# Side-chain substitutions in a minibinder against a Flexivirga PTS subunit IIA

The target is subunit IIA of the PTS glucose transporter from Flexivirga, or possibly one domain of it.

Target sequence: MTTPPLLCPYDGSTVPLADVPDPVLAQGILGGSVALEPERHPGVALAPVGGRVHTRHPHALIIRPADAPATLLHLGVDTVHLQGDGFRSLAEVGDVVAAGDPVVEWDPGFVIEHGLSPVVVVALLDTPPGALAVRPGRYRAGDPLVVSEPGAS

The starting design is a helical minibinder of 64 residues.

Starting sequence: SEENKEKLKKFFEEAKKILYEVFGPDAEIIIDALKIVMEYLLDNPNGVKIFKKAVRKLIKKKLQ

In silico complex, binder last:
Amino acid sequence: MTTPPLLCPYDGSTVPLADVPDPVLAQGILGGSVALEPERHPGVALAPVGGRVHTRHPHALIIRPADAPATLLHLGVDTVHLQGDGFRSLAEVGDVVAAGDPVVEWDPGFVIEHGLSPVVVVALLDTPPGALAVRPGRYRAGDPLVVSEPGAS
Amino acid sequence: SEENKEKLKKFFEEAKKILYEVFGPDAEIIIDALKIVMEYLLDNPNGVKIFKKAVRKLIKKKLQ
């Protein structure tokens, strides 16, 4: 089984998952996760993995590859409360995207100006904590984060 | 087993109501993620226990 690369969705730097200001996201309950503090410029978030767009909201989407864990991309914390302001979806449910394809245009600065954290979380659904082990550091959108194999189910 | 699949689906339907109350507008992305997790667990002999624990932990953490 070949795991496709997991790409960094937006320019930024890793932050400890425990420092994410949402207790659900901070605990990695949905699966192995990485958190990124994004650079504060408007731009385009990229698909971290290729697959079919399963779920789409302005601030979040789930991509489901054929033979790998589904991946949640969540832009900011509590950003659902912005009701789409500051976000523009570039993909629709049912679209097939490649890793690195543009999926959401957004502005982390807008999120900050509204008193919310812009932290980006990428989660591999139904994987153990630590399944997504990313070397701490600064990344650009499209950089490989890690090639990991999820634990046996 | 078919019994385990039915238990998972029944629990998930009941859990959705609580998830909407707890997560408000965020509930839809959480529910969609949990549905995928449930699907991965349908053939796991411990799937009911694992799923219930995950959902209950998620709800508990959000309420704190």

The site on the target centres on strand residues H54, T55, H57, A60, I62, R64, L72, H74 and L125. Around them lie helical residues, including P23, V24, V80 and H81, and loop residues, including D22, I29, L30, A70 and D126. The binder faces this surface mainly with its second and third helices.

All structures and binding changes here are computed predictions, not measurements. Each variant is built from, and compared with, the best design so far, called the parent. Substitutions always refer to the binder.

## 1. I29V

The I29V variant is predicted to keep roughly the parent's affinity. In helix 2, the binder's I29 lies against target T55, H57, A60, I62 and L72. The shorter valine meets target D22 and D78 instead, but the whole binder adopts a different pose, so the comparison says little about the original pocket. The parent stays.

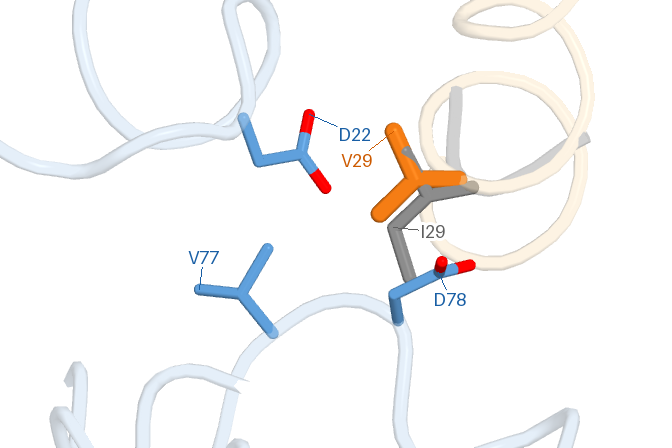
I29V near target D22, V77 and D78, with the old binder laid onto the new pose, the old side chain gray, the new one orange and target residues blue. These views use one predicted model apiece and draw its polar contacts as dashes; only those that persist from model to model count as bonds in the text.

## 2. D26Y

D26Y, when placed in the parent, shifts predicted binding unfavorably. This helix 2 aspartate hydrogen-bonds to target H59 and touches V80, although it sits near the like charge of D78. With tyrosine, the binder cannot be placed reliably, leaving the cause uncertain. The substitution is dropped.

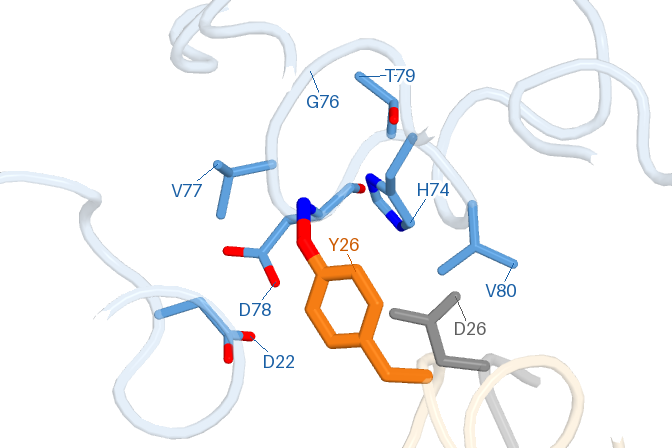
D26Y with target D22, H74, D78 and V80.

## 3. A33Q+I36A

With A33Q+I36A in place, the binder plausibly binds worse, as modelled. In helix 2, A33 contacts target L30 and L125, and I36 contacts H54, A70 and L125. The variant has no dependable pose. Glutamine may crowd the leucines, or alanine may cover too little surface; neither is tested alone, and neither is kept.

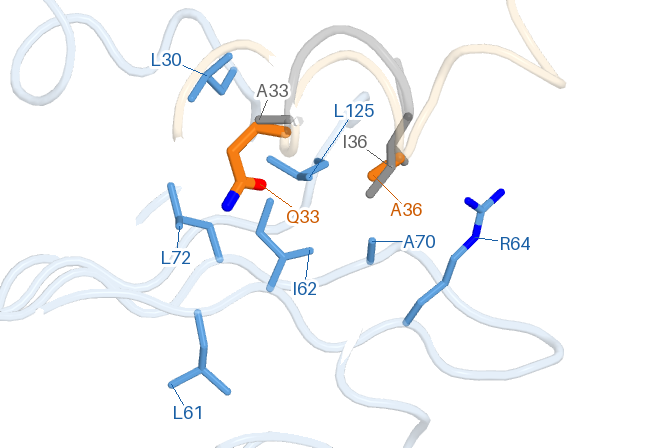
A33Q+I36A laid onto the earlier design's pose, near target L30, I62, A70 and L125.

## 4. A54I

The A54I variant is expected to gain substantial affinity. Both alanine and isoleucine at this helix 3 position only graze target I29, so direct contacts do not explain the gain. The larger hydrophobic side chain may steady the binder's own helices. This variant becomes the parent.

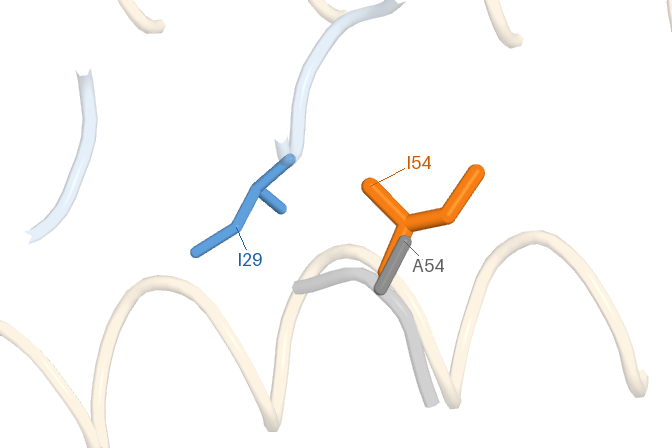
A54I beside target I29.

## 5. I29V

I29V, placed in the new parent, leaves predicted binding about where it was. Valine retains target H57 and A60 but no longer reaches I62 and L72. That extra reach appears dispensable here, though shortening the side chain brings no advantage. Isoleucine remains.

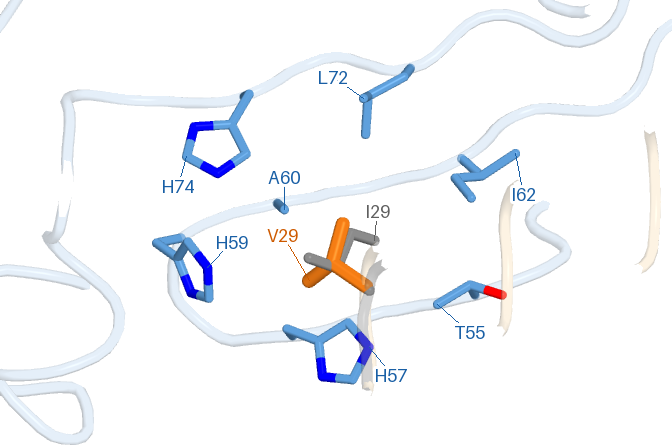
I29V among target H57, A60, I62 and L72.

## 6. D26F+I36F

With D26F+I36F, the binder is modelled as binding far worse. In the parent, D26 touches target V80 near D78, while I36 fits against H54, I62, A70 and L125. The variant's placement is unreliable. Either ring could obstruct docking, and the pair is discarded.

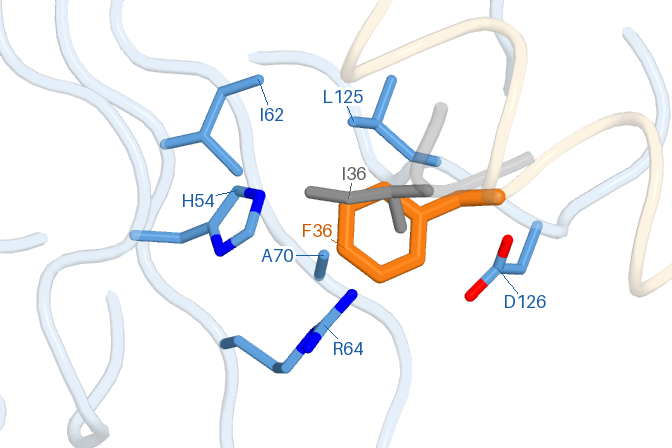
I36F with target H54, I62, A70 and L125.

## 7. I36N+L41R

The I36N+L41R variant is predicted to lose much affinity. Asparagine keeps target H54 and A70 and hydrogen-bonds to R64, but gives up I62 and L125. Further along helix 2, arginine forms a salt bridge with target D126, which leucine scarcely reached. Meanwhile, binder Y40 loses its D126 contact and its hydrogen bond to the A70 backbone. The new polar interactions apparently fail to repay these losses, and both substitutions are dropped.

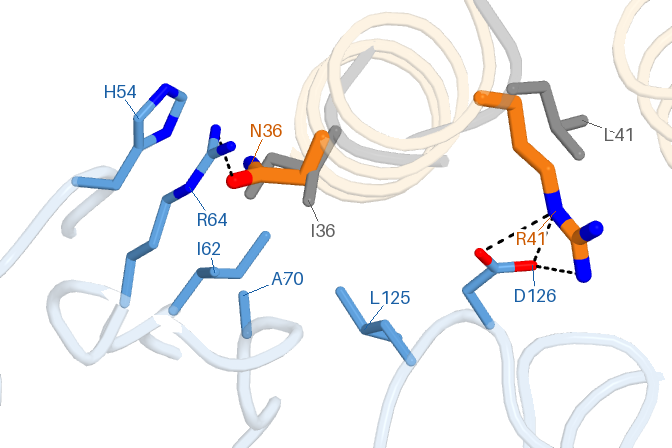
I36N+L41R near target H54, R64, A70, L125 and D126.

## 8. I36V

I36V shifts the parent's computed binding favorably. Valine holds target H54 and L125 while releasing I62 and A70. Since less contact accompanies a better outcome, a compact hydrophobic group may let the helix settle more comfortably. V36 is carried forward.

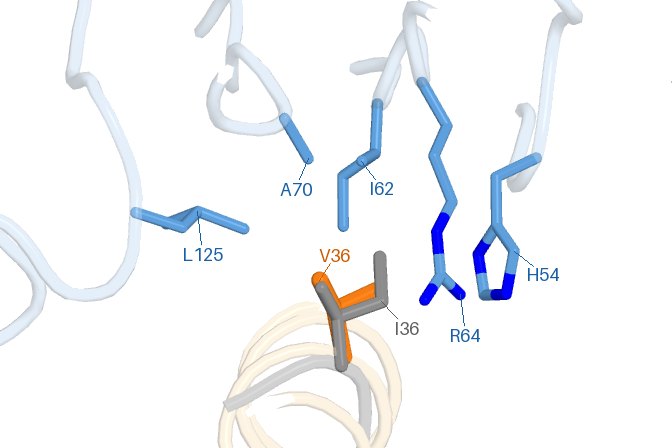
I36V beside target H54, I62, A70 and L125.

## 9. V36W

With V36W in place, the binder is expected to bind far worse. Valine's contacts with target H54 and L125 give way to an unresolved docking arrangement. The indole is probably too bulky, consistent with the earlier variant containing F36. Valine stays.

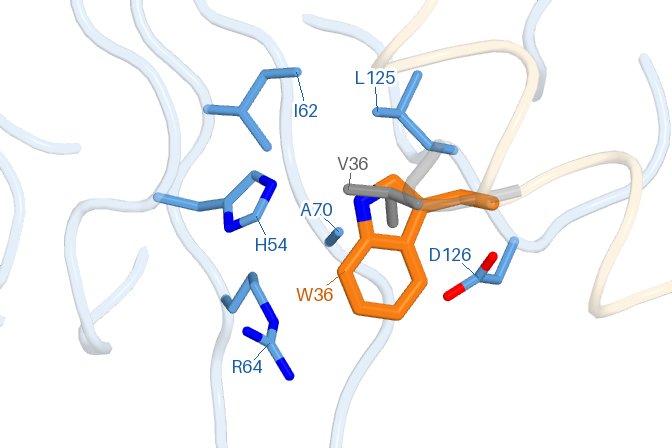
V36W near target H54, I62, R64 and L125.

## 10. P25V+K61R

The P25V+K61R variant is predicted to suffer a large loss of affinity. At the start of helix 2, valine keeps proline's contact with target V80 but loses H81. In helix 3, arginine retains lysine's contacts with target Q27 and I29 and adds a hydrogen bond to Q27. Either the lost packing or the larger charged group could be responsible. The parent is retained.

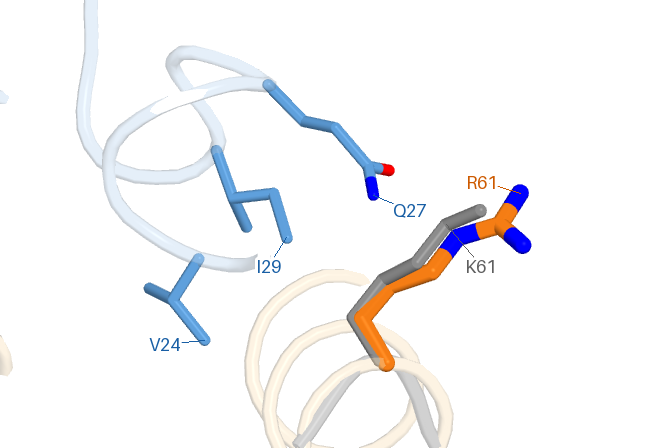
K61R with target V24, Q27 and I29.

## 11. K61A

K61A, introduced alone, moves predicted binding in a favorable direction. Lysine lay along target Q27 and I29, whereas alanine meets P23 and V24. Removing the long, charged chain may allow helix 3 to approach this nonpolar patch. The variant becomes the parent.

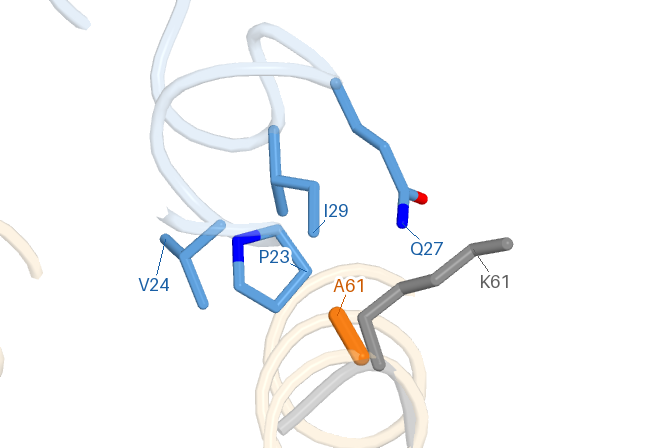
K61A with target P23, V24, Q27 and I29.

## 12. P25M

With P25M, modelled binding is about the same. Methionine preserves the contacts with target V80 and H81 and extends to Q83. Proline therefore seems replaceable, but the added reach earns no clear benefit, and P25 remains.

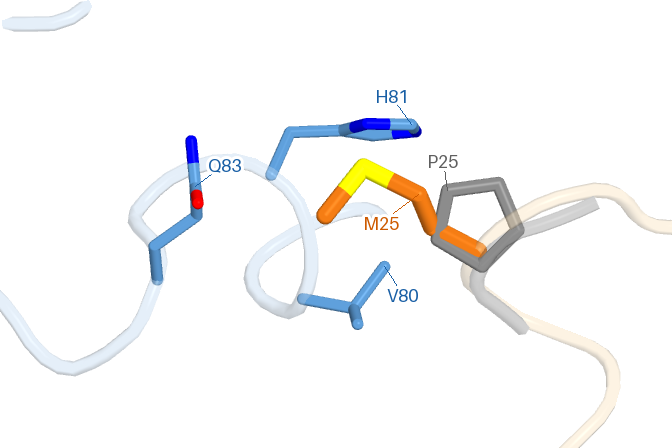
P25M beside target V80, H81 and Q83.

## 13. D26W

The D26W variant is expected to lose affinity. Tryptophan removes the like-charge pairing with target D78 and lies against D22, V24 and L25. However, binder I29 shifts away from target I62 and L72 toward H59. The large ring may displace helix 2, and it is not adopted.

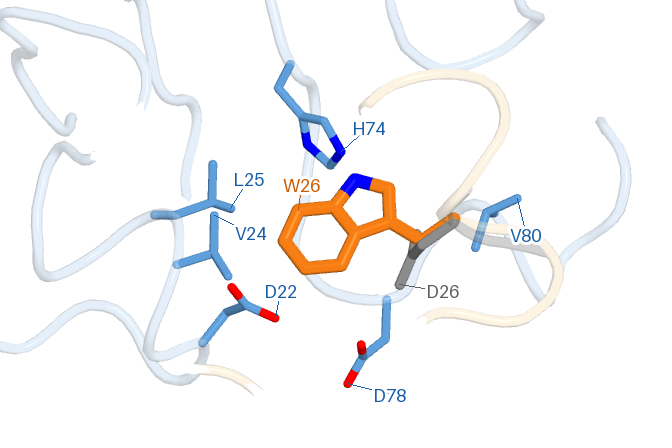
D26W near target D22, V24, L25 and D78.

## 14. I54R

I54R has an unfavorable effect on computed binding. Where isoleucine only brushed target I29, arginine forms a salt bridge with D126, and binder A61 loses target P23 and V24. The bridge may come at the expense of helix 3's seating or the binder's internal packing. I54 stays.

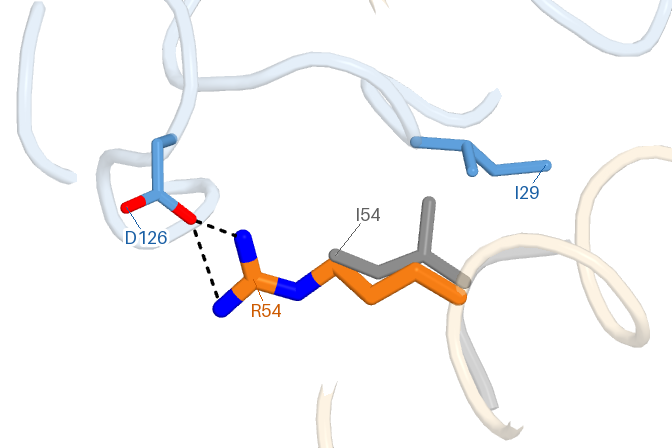
I54R with target I29 and D126.

## 15. I30V

With I30V in place, predicted binding is essentially unchanged. This helix 2 isoleucine makes only marginal contact with target V24 and L30, and valine makes none consistently. The position appears to contribute little directly, and the parent stands.

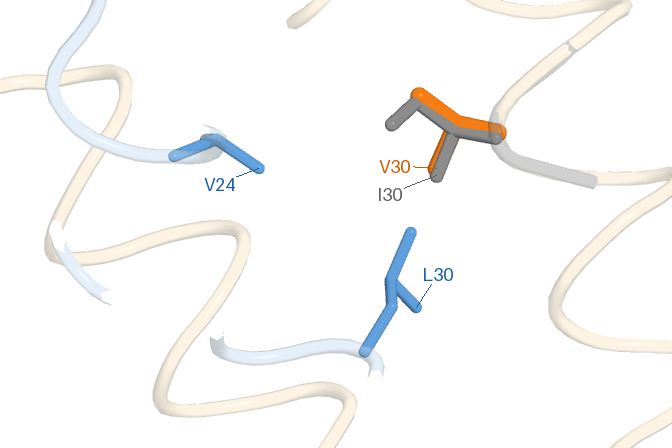
I30V near target V24 and L30.

## 16. Y40Q+K57Y

The Y40Q+K57Y variant is predicted to lose affinity. In helix 2, Y40 rests against target P69, A70 and D126 and hydrogen-bonds to the A70 backbone; glutamine only skims this region. In helix 3, tyrosine at 57 contacts target I29 as lysine did. The contacts point toward position 40 without isolating it. Neither substitution is kept.

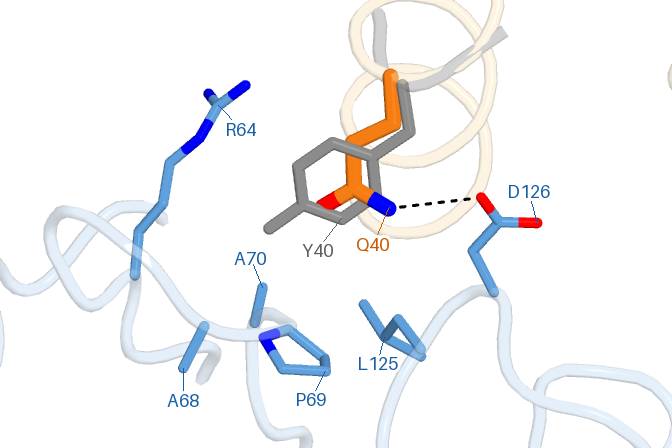
Y40Q with target P69, A70, L125 and D126.

## 17. Y40V

Y40V on its own shifts modelled binding unfavorably. Valine lacks the backbone hydrogen bond and retains only a faint contact with target D126. Together with the glutamine result, this suggests that tyrosine suits the loop by supplying both a broad ring and a well-placed hydroxyl. Y40 is retained.

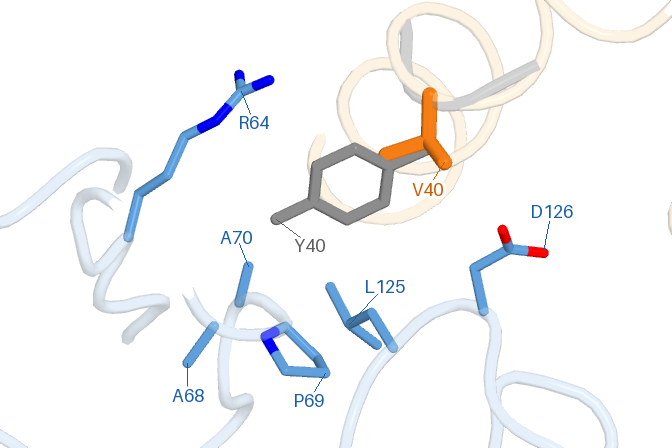
Y40V with target P69, A70 and D126.

## 18. D26Y+V37I

With D26Y+V37I, the binder is expected to bind better. Tyrosine removes the charge near target D78, and both contacts and hydrogen-bonds to D22. Also in helix 2, isoleucine keeps valine's contact with target D126 and adds L30. Binder L58 loses target L30, and binder A61 loses V24. Because D26Y alone was unfavorable in the starting design, the gain may reflect V37I, the intervening substitutions or their combination. Both are carried forward.

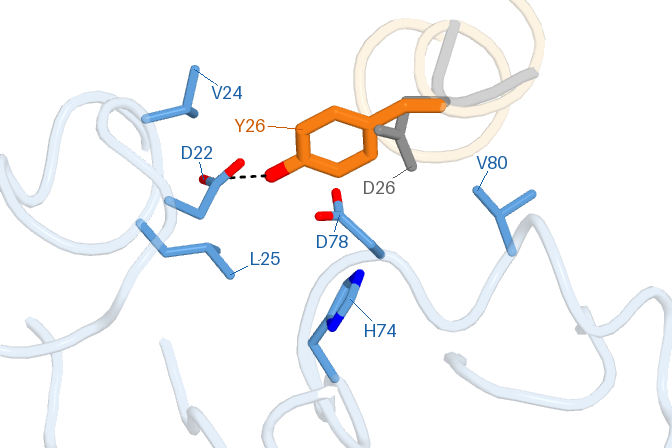
D26Y near target D22, V24, L25 and D78.

## The final design and what the target favors

The best design overall carries D26Y+I36V+V37I+A54I+K61A. It is predicted to bind far better than the starting design, and its interface is modelled with confidence.

Final sequence: SEENKEKLKKFFEEAKKILYEVFGPYAEIIIDALKVIMEYLLDNPNGVKIFKKIVRKLIKAKLQ

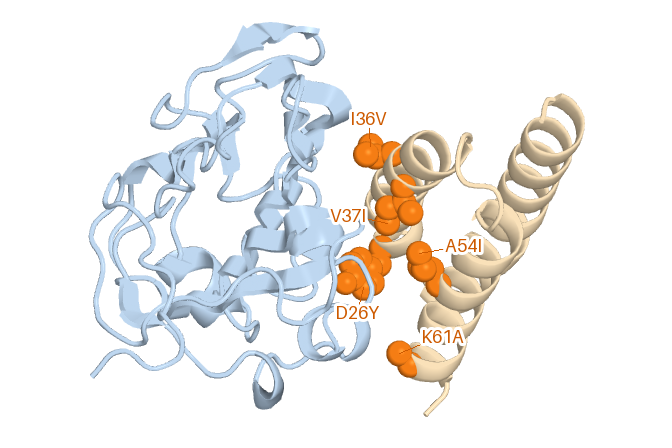
The final complex, with the target pale blue, the binder pale orange and side chains that differ from the start as orange spheres.

The predictions favor a largely nonpolar face on helix 2. Binder I29 covers target H57, A60, I62 and L72, with valine tolerated, while A33 and I37 meet target L30. Position 36 favors compact, hydrophobic valine against target H54 and L125, and Y40 appears to anchor the A70 loop. Binder D32 hydrogen-bonds to target H57 and E39 pairs with R64, although neither was varied.

At the margins, proline or methionine at 25 covers target V80 and H81. Tyrosine at 26 can engage target D22, but is supported only alongside I37 in the final background. Binder F23, K57 and L58 cover the target's V24 and I29 patch. Helix 3 favors small alanine at 61 and hydrophobic isoleucine at 54, the latter probably acting indirectly.

The predictions argue against bulky rings at 36, tryptophan at 26 and replacing Y40 with smaller residues. They also discourage adding arginine merely to gain a salt bridge or hydrogen bond: each such variant here lost existing packing and had weaker predicted binding.